# Shaping a minibinder against ribosomal protein uL22

Our target is uL22, a protein of the large ribosomal subunit. The site we are looking at is largely helical, with adjoining loops, and mixes hydrophobic side chains with polar and positively charged ones.

Here is the target: MSKALLRFVRLSPTKARLIARQIQGMNAELAIASLEFTPNKAARVLSKVVASAVANGSLDAKSALIVSCRVDAGPVLRRSIPRAKGRATAIRKPTSHVFVEVAEGKEMKSSKSHKKNQAEGK

And here is our starting binder, with 71 residues and two helices: DDDEEELREMMRLLALISVVRILQAIYNIRAEGRENGESPEEIRRRIAEAVGRILEMLAEALRELLAEADQ

Modelled complex:
């Protein structure tokens, strides 16, 4: 199992979560390729975090699965846009924390194989 | 305009991911079913269930995306 976390990213948590939910359970290589296919800021960030999680565990993306992809809302940054001298307009910029966890692709098969447990029963 | 283009971009991305997930699910379920000796009927049923779940997730994501765009 391997993880990557990227905090304080300038992304809308709502939009990023839509993508994050869709890539859960995907093969990491396929997810990275899919995210990079369409130009989208949240997709690029998620692709990068997935790739980092794979690299952190020295996993092969071809065999790694995305076990968890979660986006948490971070602080909302306030910015000022300069206008006429001495005045500024306040702007809110949401941030997100992106967490990705990946594991070897065969984990589920080996732990859930039938039989040897003939059902413990209850 | 820019919001509309982003909306289309997001819809395309969500649909692409769903297609890829469906193909992965079909491949994996067939491989596992052959390994476990499952009947073709059992394999088809499991595929239909997996596809249904993926499509339901896509529908939910699209509804949320469209609701966001309505703001």
């Amino acid at each position: 199992m391997s993880k990557a976390l990227l905090r304080f990213v300038r992304l809308s948590p709502t939009k990023a979560r839509l993508i994050a939910r869709q890539i859960q359970g995907m093969n990491a290589e396929l997810a990275i390729a899919s995210l990079e296919f369409t130009p989208n800021k949240a997709a690029r960030v998620l692709s990068k975090v997935v790739a980092s999680a794979v690299a952190n565990g020295s996993l092969d993306a071809k065999s790694a699965l995305i076990v968890s992809c979660r986006v948490d809302a971070g602080p909302v940054l306030r910015r000022s846009i300069p206008r006429a001298k001495g005045r500024a307009t306040a702007i809110r910029k949401p941030t997100s924390h992106v967490f990705v966890e990946v594991a070897e692709g065969k984990e589920m098969k080996s732990s859930k194989s039938h039989k040897k447990n003939q059902a413990e029963g209850k | 305009d820019d919001d509309e283009e982003e909306l289309r971009e997001m819809m395309r991305l969500l649909a692409l991911i769903s297609v890829v997930r469906i193909l992965q699910a079909i491949y994996n379920i067939r491989a596992e079913g052959r390994e476990n000796g499952e009947s073709p009927e059992e394999i088809r049923r499991r595929i239909a269930e997996a596809v249904g779940r993926i499509l339901e997730m896509l529908a939910e994501a699209l509804r949320e995306l469209l609701a966001e765009a309505d703001q």

All the structures are models, and every effect on binding is a computed estimate that no experiment has tested. Each trial makes replacements in the best binder so far, which I call the baseline.

## Trial 1

We begin in the binder's first helix with Leu13 to Ala, Leu16 to Ile and Ala31 to Arg. Leu13 rests on target Ile19 and Thr38, Leu16 on target Ser34 and Phe37, and Ala31 has no regular partner.

My prediction is that binding stays about the same, so we keep the baseline. Ala13 meets target Thr38 and Asn40, Ile16 meets Phe37 and Thr38, and Arg31 stays free. Binder Leu14 picks up target Ile19, perhaps compensating for the smaller residue at 13.

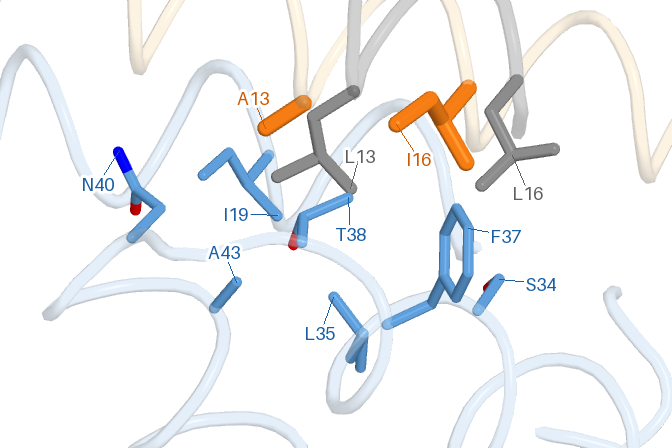
Leu13 to Ala and Leu16 to Ile, with old side chains gray, new ones orange, and target residues, including Ile19, Phe37 and Thr38, blue. Dashes in these pictures mark polar contacts in a single prediction; the discussion ignores those that don't recur across predictions.

## Trial 2

Next come Leu14 to Gln and Ile17 to Arg. Leu14 lies against target Leu18 and Gln22, and Ile17 against target Gln22, Ile23 and Met26.

Introduced into the baseline, the pair produces a large predicted loss in binding. No reliable bound arrangement emerges. I suspect that burying polar groups here costs too much, though we cannot apportion the blame.

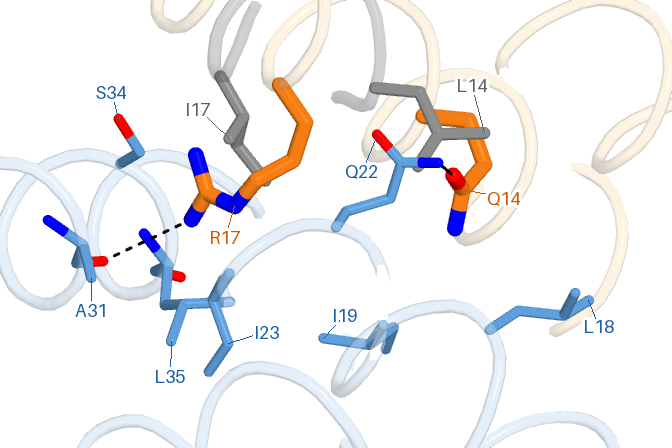
Ile17 to Arg and Leu14 to Gln, near target Leu18, Gln22 and Ile23.

## Trial 3

Now take Glu9 to Asp, Met10 to Arg and Glu68 to Ala. On the target, Glu9 grazes Thr38, Pro39 and Asn40, Met10 covers Lys15, Leu18 and Ile19, and Glu68, from the second helix, meets Thr14.

With these replacements, the complex is expected to form far less readily, and its geometry is uncertain. Arg10 is a plausible culprit, bringing positive charge to a hydrophobic patch beside target Lys15.

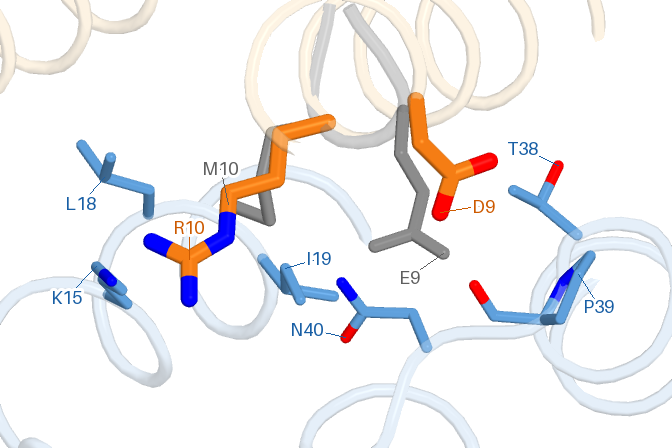
Met10 to Arg and Glu9 to Asp, laid onto the baseline's pose near target Lys15, Ile19 and Pro39.

## Trial 4

Consider Leu16 to Pro, Asn36 to Tyr and Glu64 to Ile. Leu16 touches target Ser34 and Phe37, Asn36 has no lasting contact, and Glu64 leans on target Leu18 while forming a salt bridge with target Arg21.

I expect this set to weaken binding. Pro16 keeps Phe37, Tyr36 brushes target Lys109 and Lys112, and Ile64 keeps Leu18 but loses the salt bridge. That loss may matter, as may proline's tendency to disrupt a helix.

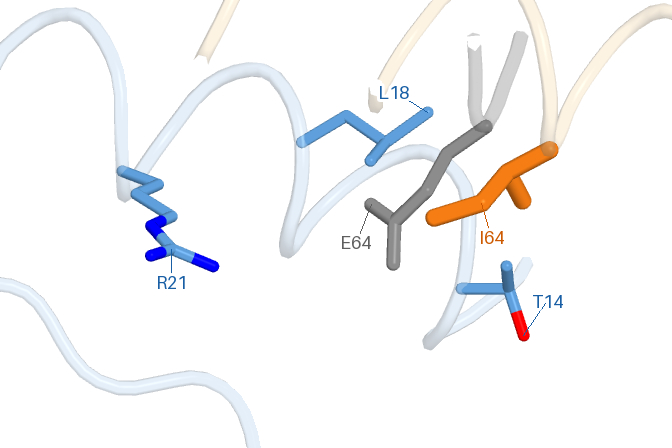
Glu64 to Ile, beside target Thr14, Leu18 and Arg21.

## Trial 5

Here we have Ile17 to Arg, Ala61 to Leu and Glu68 to Phe. Ile17 sits against target Gln22, Ile23 and Met26, Ala61 just reaches target Leu18 and Gln22, and Glu68 meets target Thr14.

Together they produce a steep loss in computed binding, with no dependable placement of the binder. Both variants carrying Arg17 behave this way, suggesting that charge is unwelcome there, although neither isolates it.

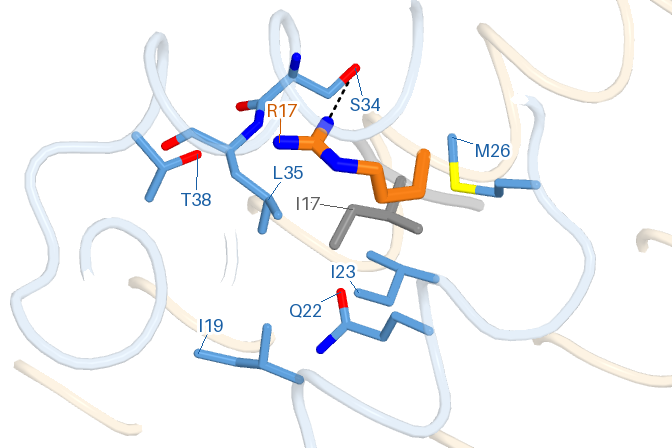
Ile17 to Arg, among target Gln22, Ile23 and Met26.

## Trial 6

What about Glu9 to Ser with Leu13 to Tyr? Glu9 skims the target loop around Pro39, while Leu13 contacts target Ile19 and Thr38.

If the binder takes both, the complex is predicted to form much less readily. We have no trustworthy contacts to inspect, but tyrosine may be too bulky or polar for leucine's place.

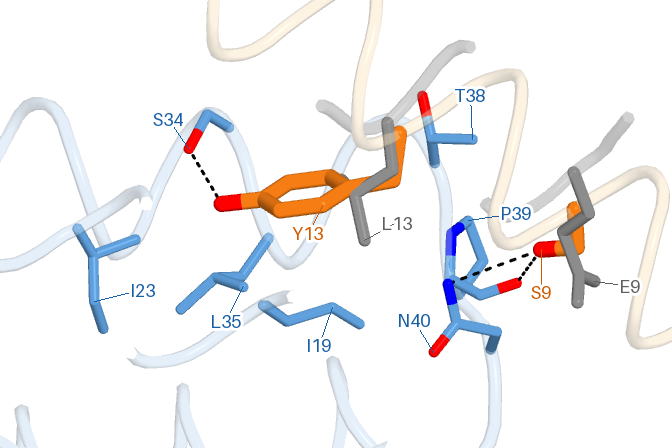
Leu13 to Tyr and Glu9 to Ser, near target Ile19, Thr38 and Pro39.

## Trial 7

This trial pairs Leu13 to Phe with Glu68 to Gln. Again, Leu13 touches target Ile19 and Thr38, and Glu68 touches target Thr14.

My prediction is weaker binding. Phe13 keeps both partners and adds target Leu35, while Gln68 only grazes target Thr14 and Leu18. Binder Leu16, Val20 and Met57 lose their respective contacts with target Ser34, Met26 and Gln22. Perhaps the ring makes room for itself by displacing the rest of the interface.

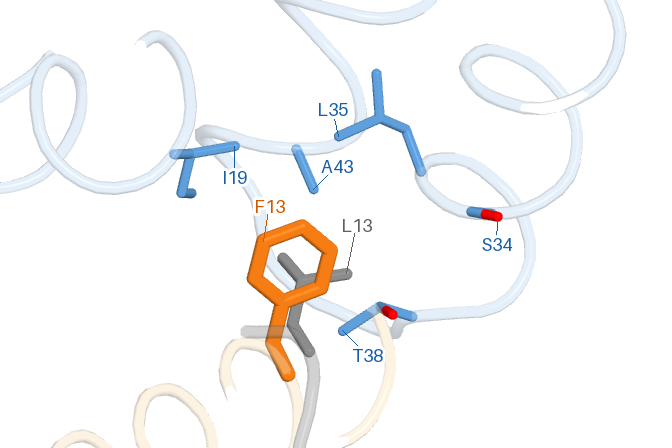
Leu13 to Phe, beside target Ile19, Leu35 and Thr38.

## Trial 8

Next are Glu6 to Val and Ala61 to Phe. Glu6 lies along target Lys15 and forms a salt bridge with it, and Ala61 lightly contacts target Leu18 and Gln22.

In the baseline, these produce a large modelled loss in binding, leaving no credible complex. Valine cannot make the salt bridge, and position 61 may lack room, which would also fit the leucine in trial 5.

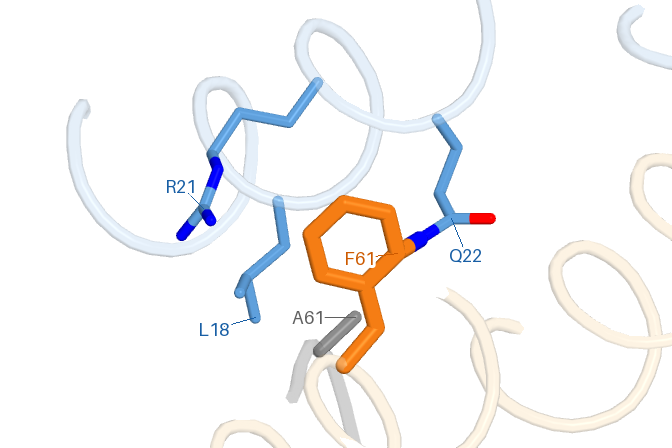
Ala61 to Phe, facing target Leu18, Arg21 and Gln22.

## Trial 9

Still working from the starting design, we make Met57 to Glu and Glu68 to Leu, both in the second helix. The Met57 backbone hydrogen-bonds to target Gln22, and Glu68 rests on target Thr14.

With this pair, the complex is predicted to form far more readily, and both replacements enter the baseline. Leu68 contacts target Thr14 and Lys15. Glu57 only brushes target Gln22, but binder Arg21 gains a hydrogen bond to that residue. Leucine may suit the nonpolar parts of threonine and lysine, though either replacement could drive the gain.

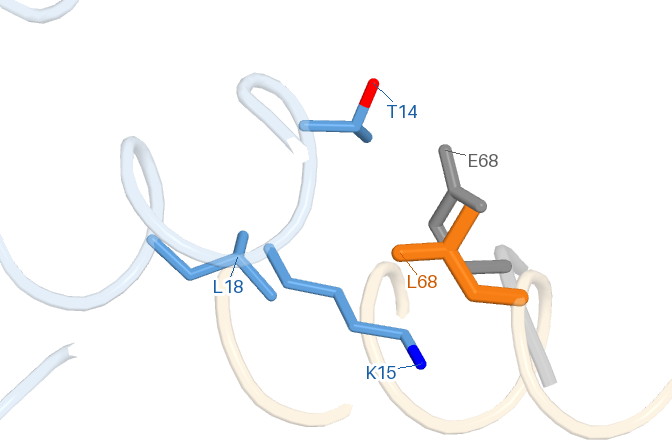
Glu68 to Leu, beside target Thr14, Lys15 and Leu18.

## Trial 10

Now we try Arg21 to Ile and Glu64 to Arg. Binder Arg21 hydrogen-bonds to the backbone and side chain of target Gln22 and leans on Met26. Glu64 touches target Leu18 and pairs with the target's own Arg21.

I expect much weaker binding. Ile21 retains only Met26, and binder Gln24 loses its bond to target Asn27. Arg64 keeps Leu18 but sits near target Arg21, so charge repulsion probably compounds the missing hydrogen bonds.

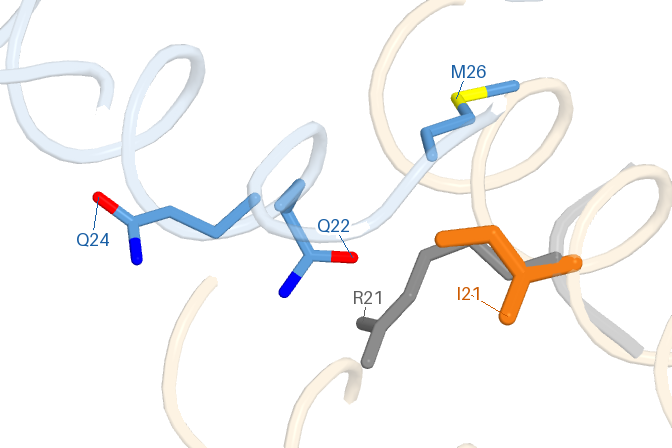
Binder Arg21 to Ile, near target Gln22, Gln24 and Met26.

## Trial 11

Take Glu9 to Ala, Met10 to Gln and Leu65 to Gln. Glu9 skirts the target's Pro39 loop, Met10 covers target Lys15, Leu18 and Ile19, and Leu65 also meets Leu18.

Introduced together, they produce a large predicted drop in binding. Ala9 stays peripheral and Gln65 still meets Leu18. Gln10 keeps Ile19 and hydrogen-bonds to the Lys15 backbone, but leaves Leu18. The new bond apparently cannot repay the lost hydrophobic cover.

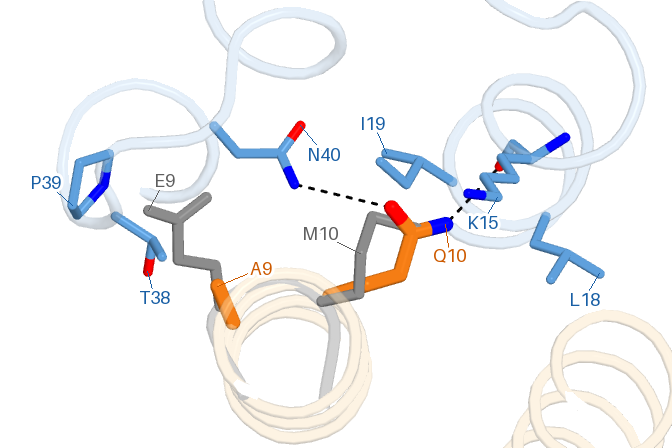
Met10 to Gln and Glu9 to Ala, near target Lys15, Leu18, Ile19 and Pro39.

## Trial 12

We turn to Val20 to Phe and Gln24 to Thr. Val20 sits on target Met26 and Leu30, and Gln24 hydrogen-bonds to the target backbone at Gly25 and Asn27.

After these replacements, the complex is expected to form less readily. Phe20 contacts target Ser34 instead, and Thr24 touches Leu30 without those bonds, although binder Ser18 gains one to target Gln22. Threonine is probably too short to reach the loop, and the ring may fit poorly.

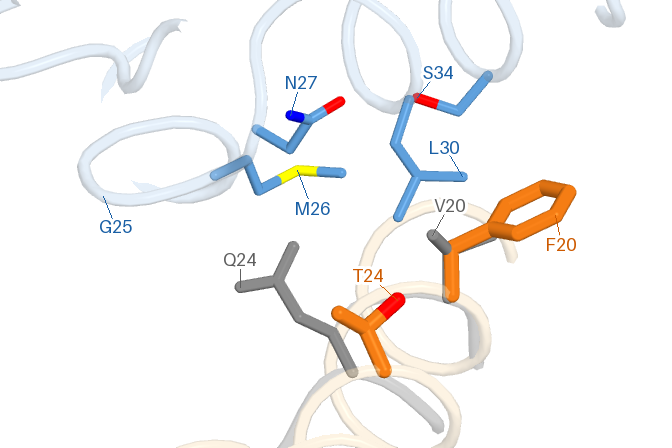
Val20 to Phe and Gln24 to Thr, with target Gly25, Met26, Asn27, Leu30 and Ser34.

## Trial 13

Here come Glu9 to Phe, Ile17 to Trp and Leu68 to Trp. On the target, Glu9 grazes the Pro39 loop, Ile17 meets Gln22 and Ile23, and Leu68 meets Thr14 and Lys15.

My prediction is that binding weakens greatly. The binder finds no convincing position. Crowding at 17, in the middle of the interface, is one possible reason, but three rings arrive at once.

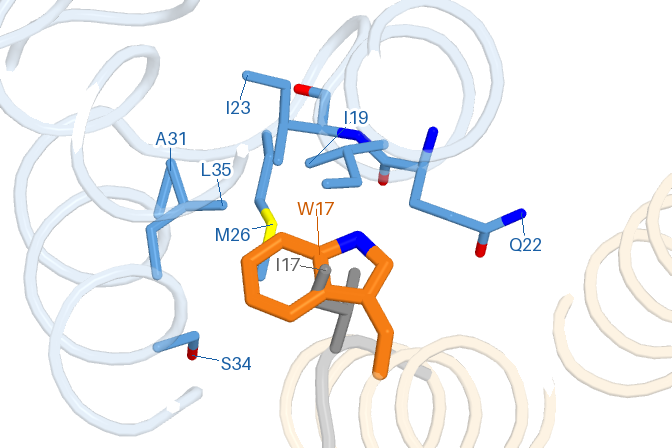
Ile17 to Trp, among target Ile19, Gln22, Ile23 and Leu35.

## Trial 14

Now consider Glu6 to Asp and Arg21 to Asn. Glu6 lies against target Lys15 in a salt bridge, and binder Arg21 engages target Gln22 and Met26.

Placed in the baseline, these produce a computed loss in binding. Asp6 keeps the bridge but loses the packing. Asn21 keeps Met26 and the Gln22 backbone bond but loses the side-chain bond. Binder Ser18 gains a bond to target Gln22, while binder Gln24 releases target Asn27. Length seems to matter at one or both replaced positions.

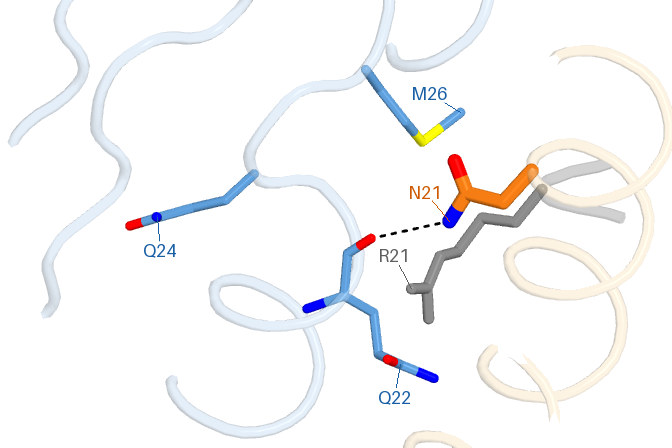
Binder Arg21 to Asn, beside target Gln22 and Met26.

## Trial 15

Next we make Leu14 to Gln and Leu65 to Phe. In this baseline, Leu14 touches target Ile19 and Leu65 touches target Leu18.

If the binder undergoes both, the complex is predicted to form far less readily. As with Gln14 in trial 2, no reliable structure results. That hints at a need for hydrophobicity at 14, though Phe65 may contribute.

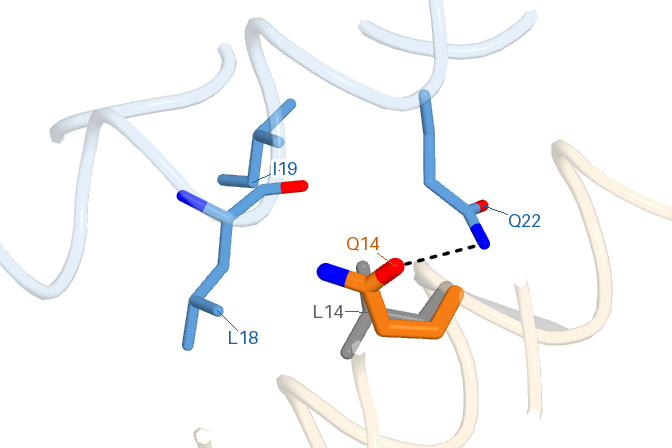
Leu14 to Gln, near target Leu18, Ile19 and Gln22.

## Trial 16

This trial combines Leu23 to Tyr and Ala31 to Arg in the first helix with Val51 to Ile in the second. None of the old residues consistently touches the target.

I expect stronger binding, and all three join the baseline. Tyr23 reaches target Leu30 and Met108, Arg31 lies against target Lys106 despite their like charges, and Ile51 makes no lasting contact. A wider interface probably helps, but no replacement is tested alone.

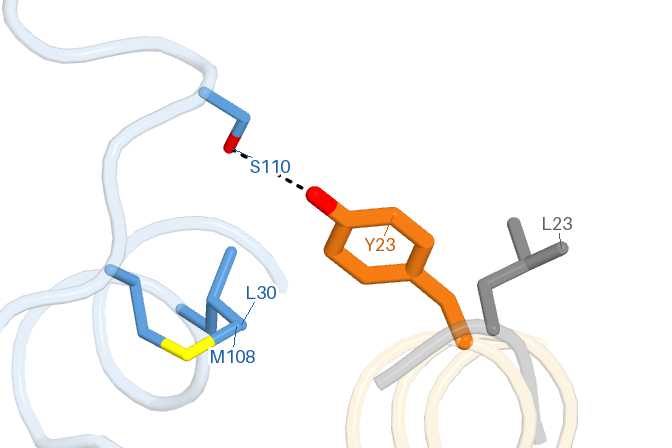
Leu23 to Tyr, with target Leu30, Met108 and Ser110.

## Trial 17

Now we have Glu9 to Gln and Ile26 to Arg. Glu9 skims target Thr38, Pro39 and Asn40, and Ile26 has no regular target partner.

Added to the baseline, they produce essentially no predicted change in binding and are not kept. Gln9 hydrogen-bonds to the Pro39 backbone, Arg26 stays unengaged, and binder Leu13 loses target Ala43. A bond at the rim may offer little over one to water.

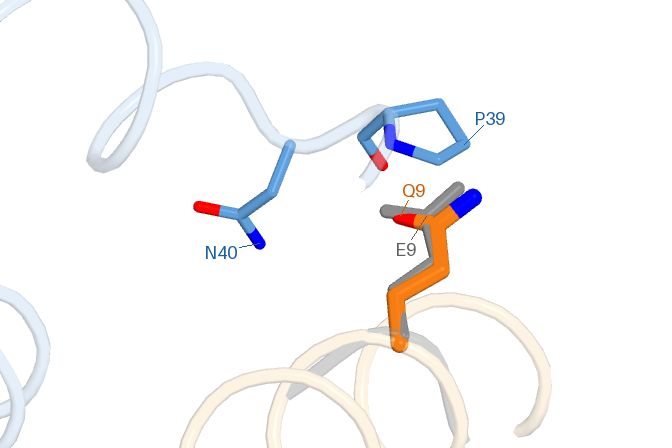
Glu9 to Gln, beside target Pro39 and Asn40.

## Trial 18

Consider Glu6 to Ala, Leu16 to Asn and Tyr27 to Ile. Glu6 pairs with target Lys15, Leu16 rests on target Ser34 and Phe37, and Tyr27 on target Met108.

With these changes, the complex is expected to form less readily. Ala6 and Ile27 lose contact, while Asn16 keeps Phe37 and hydrogen-bonds to target Thr38. Binder Val20 gains target Ser34, and binder Arg31's charge moves away from target Lys106, but the losses apparently weigh more.

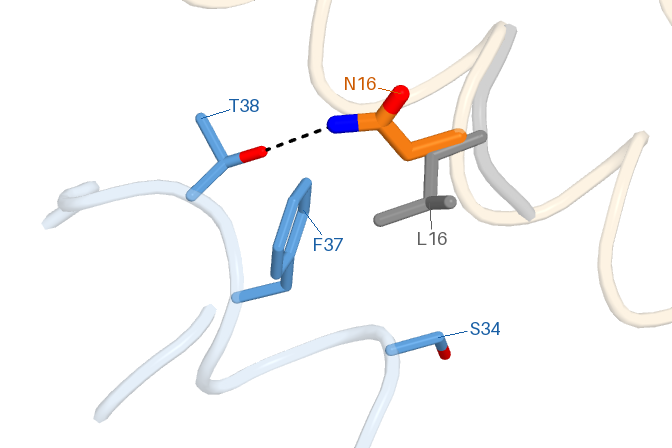
Leu16 to Asn, near target Ser34, Phe37 and Thr38.

## Trial 19

Here we pair Glu9 to Gln with Val20 to Ala. Glu9 brushes the target's Pro39 loop, and Val20 contacts target Met26 and Leu30.

My prediction is roughly unchanged binding, so the baseline stands. Gln9 only grazes the loop, Ala20 keeps Leu30 alone, and binder Tyr23 loses Leu30. The contacts do not explain why these losses cost so little.

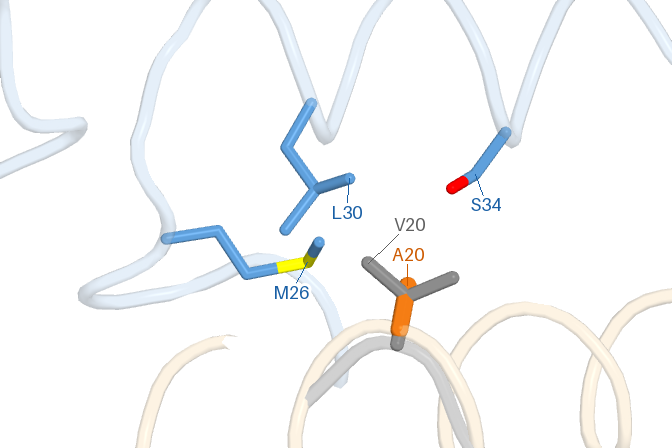
Val20 to Ala, with target Met26, Leu30 and Ser34.

## What this target wants

The best design comes from trial 16 and is predicted to bind far better than the start. It carries Leu23 to Tyr, Ala31 to Arg, Val51 to Ile, Met57 to Glu and Glu68 to Leu.

Here is its sequence: DDDEEELREMMRLLALISVVRIYQAIYNIRREGRENGESPEEIRRRIAEAIGRILEELAEALRELLALADQ

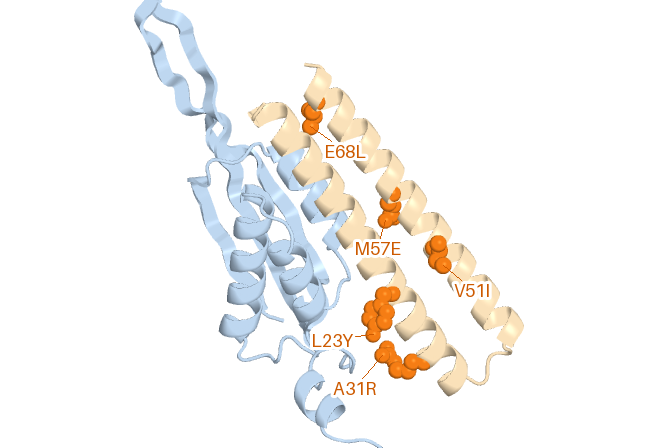
The final complex, with the target pale blue, the binder pale orange and side chains that differ from the start as orange spheres.

The predictions favor a hydrophobic face of moderately sized side chains: binder Met10, Leu13, Leu14, Leu16 and Ile17 along the target surface around Ile19, Ile23 and Phe37, with binder Leu65 and Leu68 over target Leu18 and Thr14. They also favor an extended edge, where binder Tyr23 and Tyr27 reach target Met108 and binder Glu35 pairs with target Lys106.

Around that face, they favor polar side chains with reach. Binder Glu6 and Glu64 complement target Lys15 and Arg21, while binder Arg21 and Gln24 hydrogen-bond to target Gln22 and the following loop.

Because the replacements come in groups, advice about any single position is an inference. Still, the models tolerate alanine at binder positions 13 and 20 and glutamine at 9. They disfavor designs with large rings at 13, 17, 20 or 61, polar groups at 10, 14 or 17, proline within the first helix, or positive charge facing target Arg21.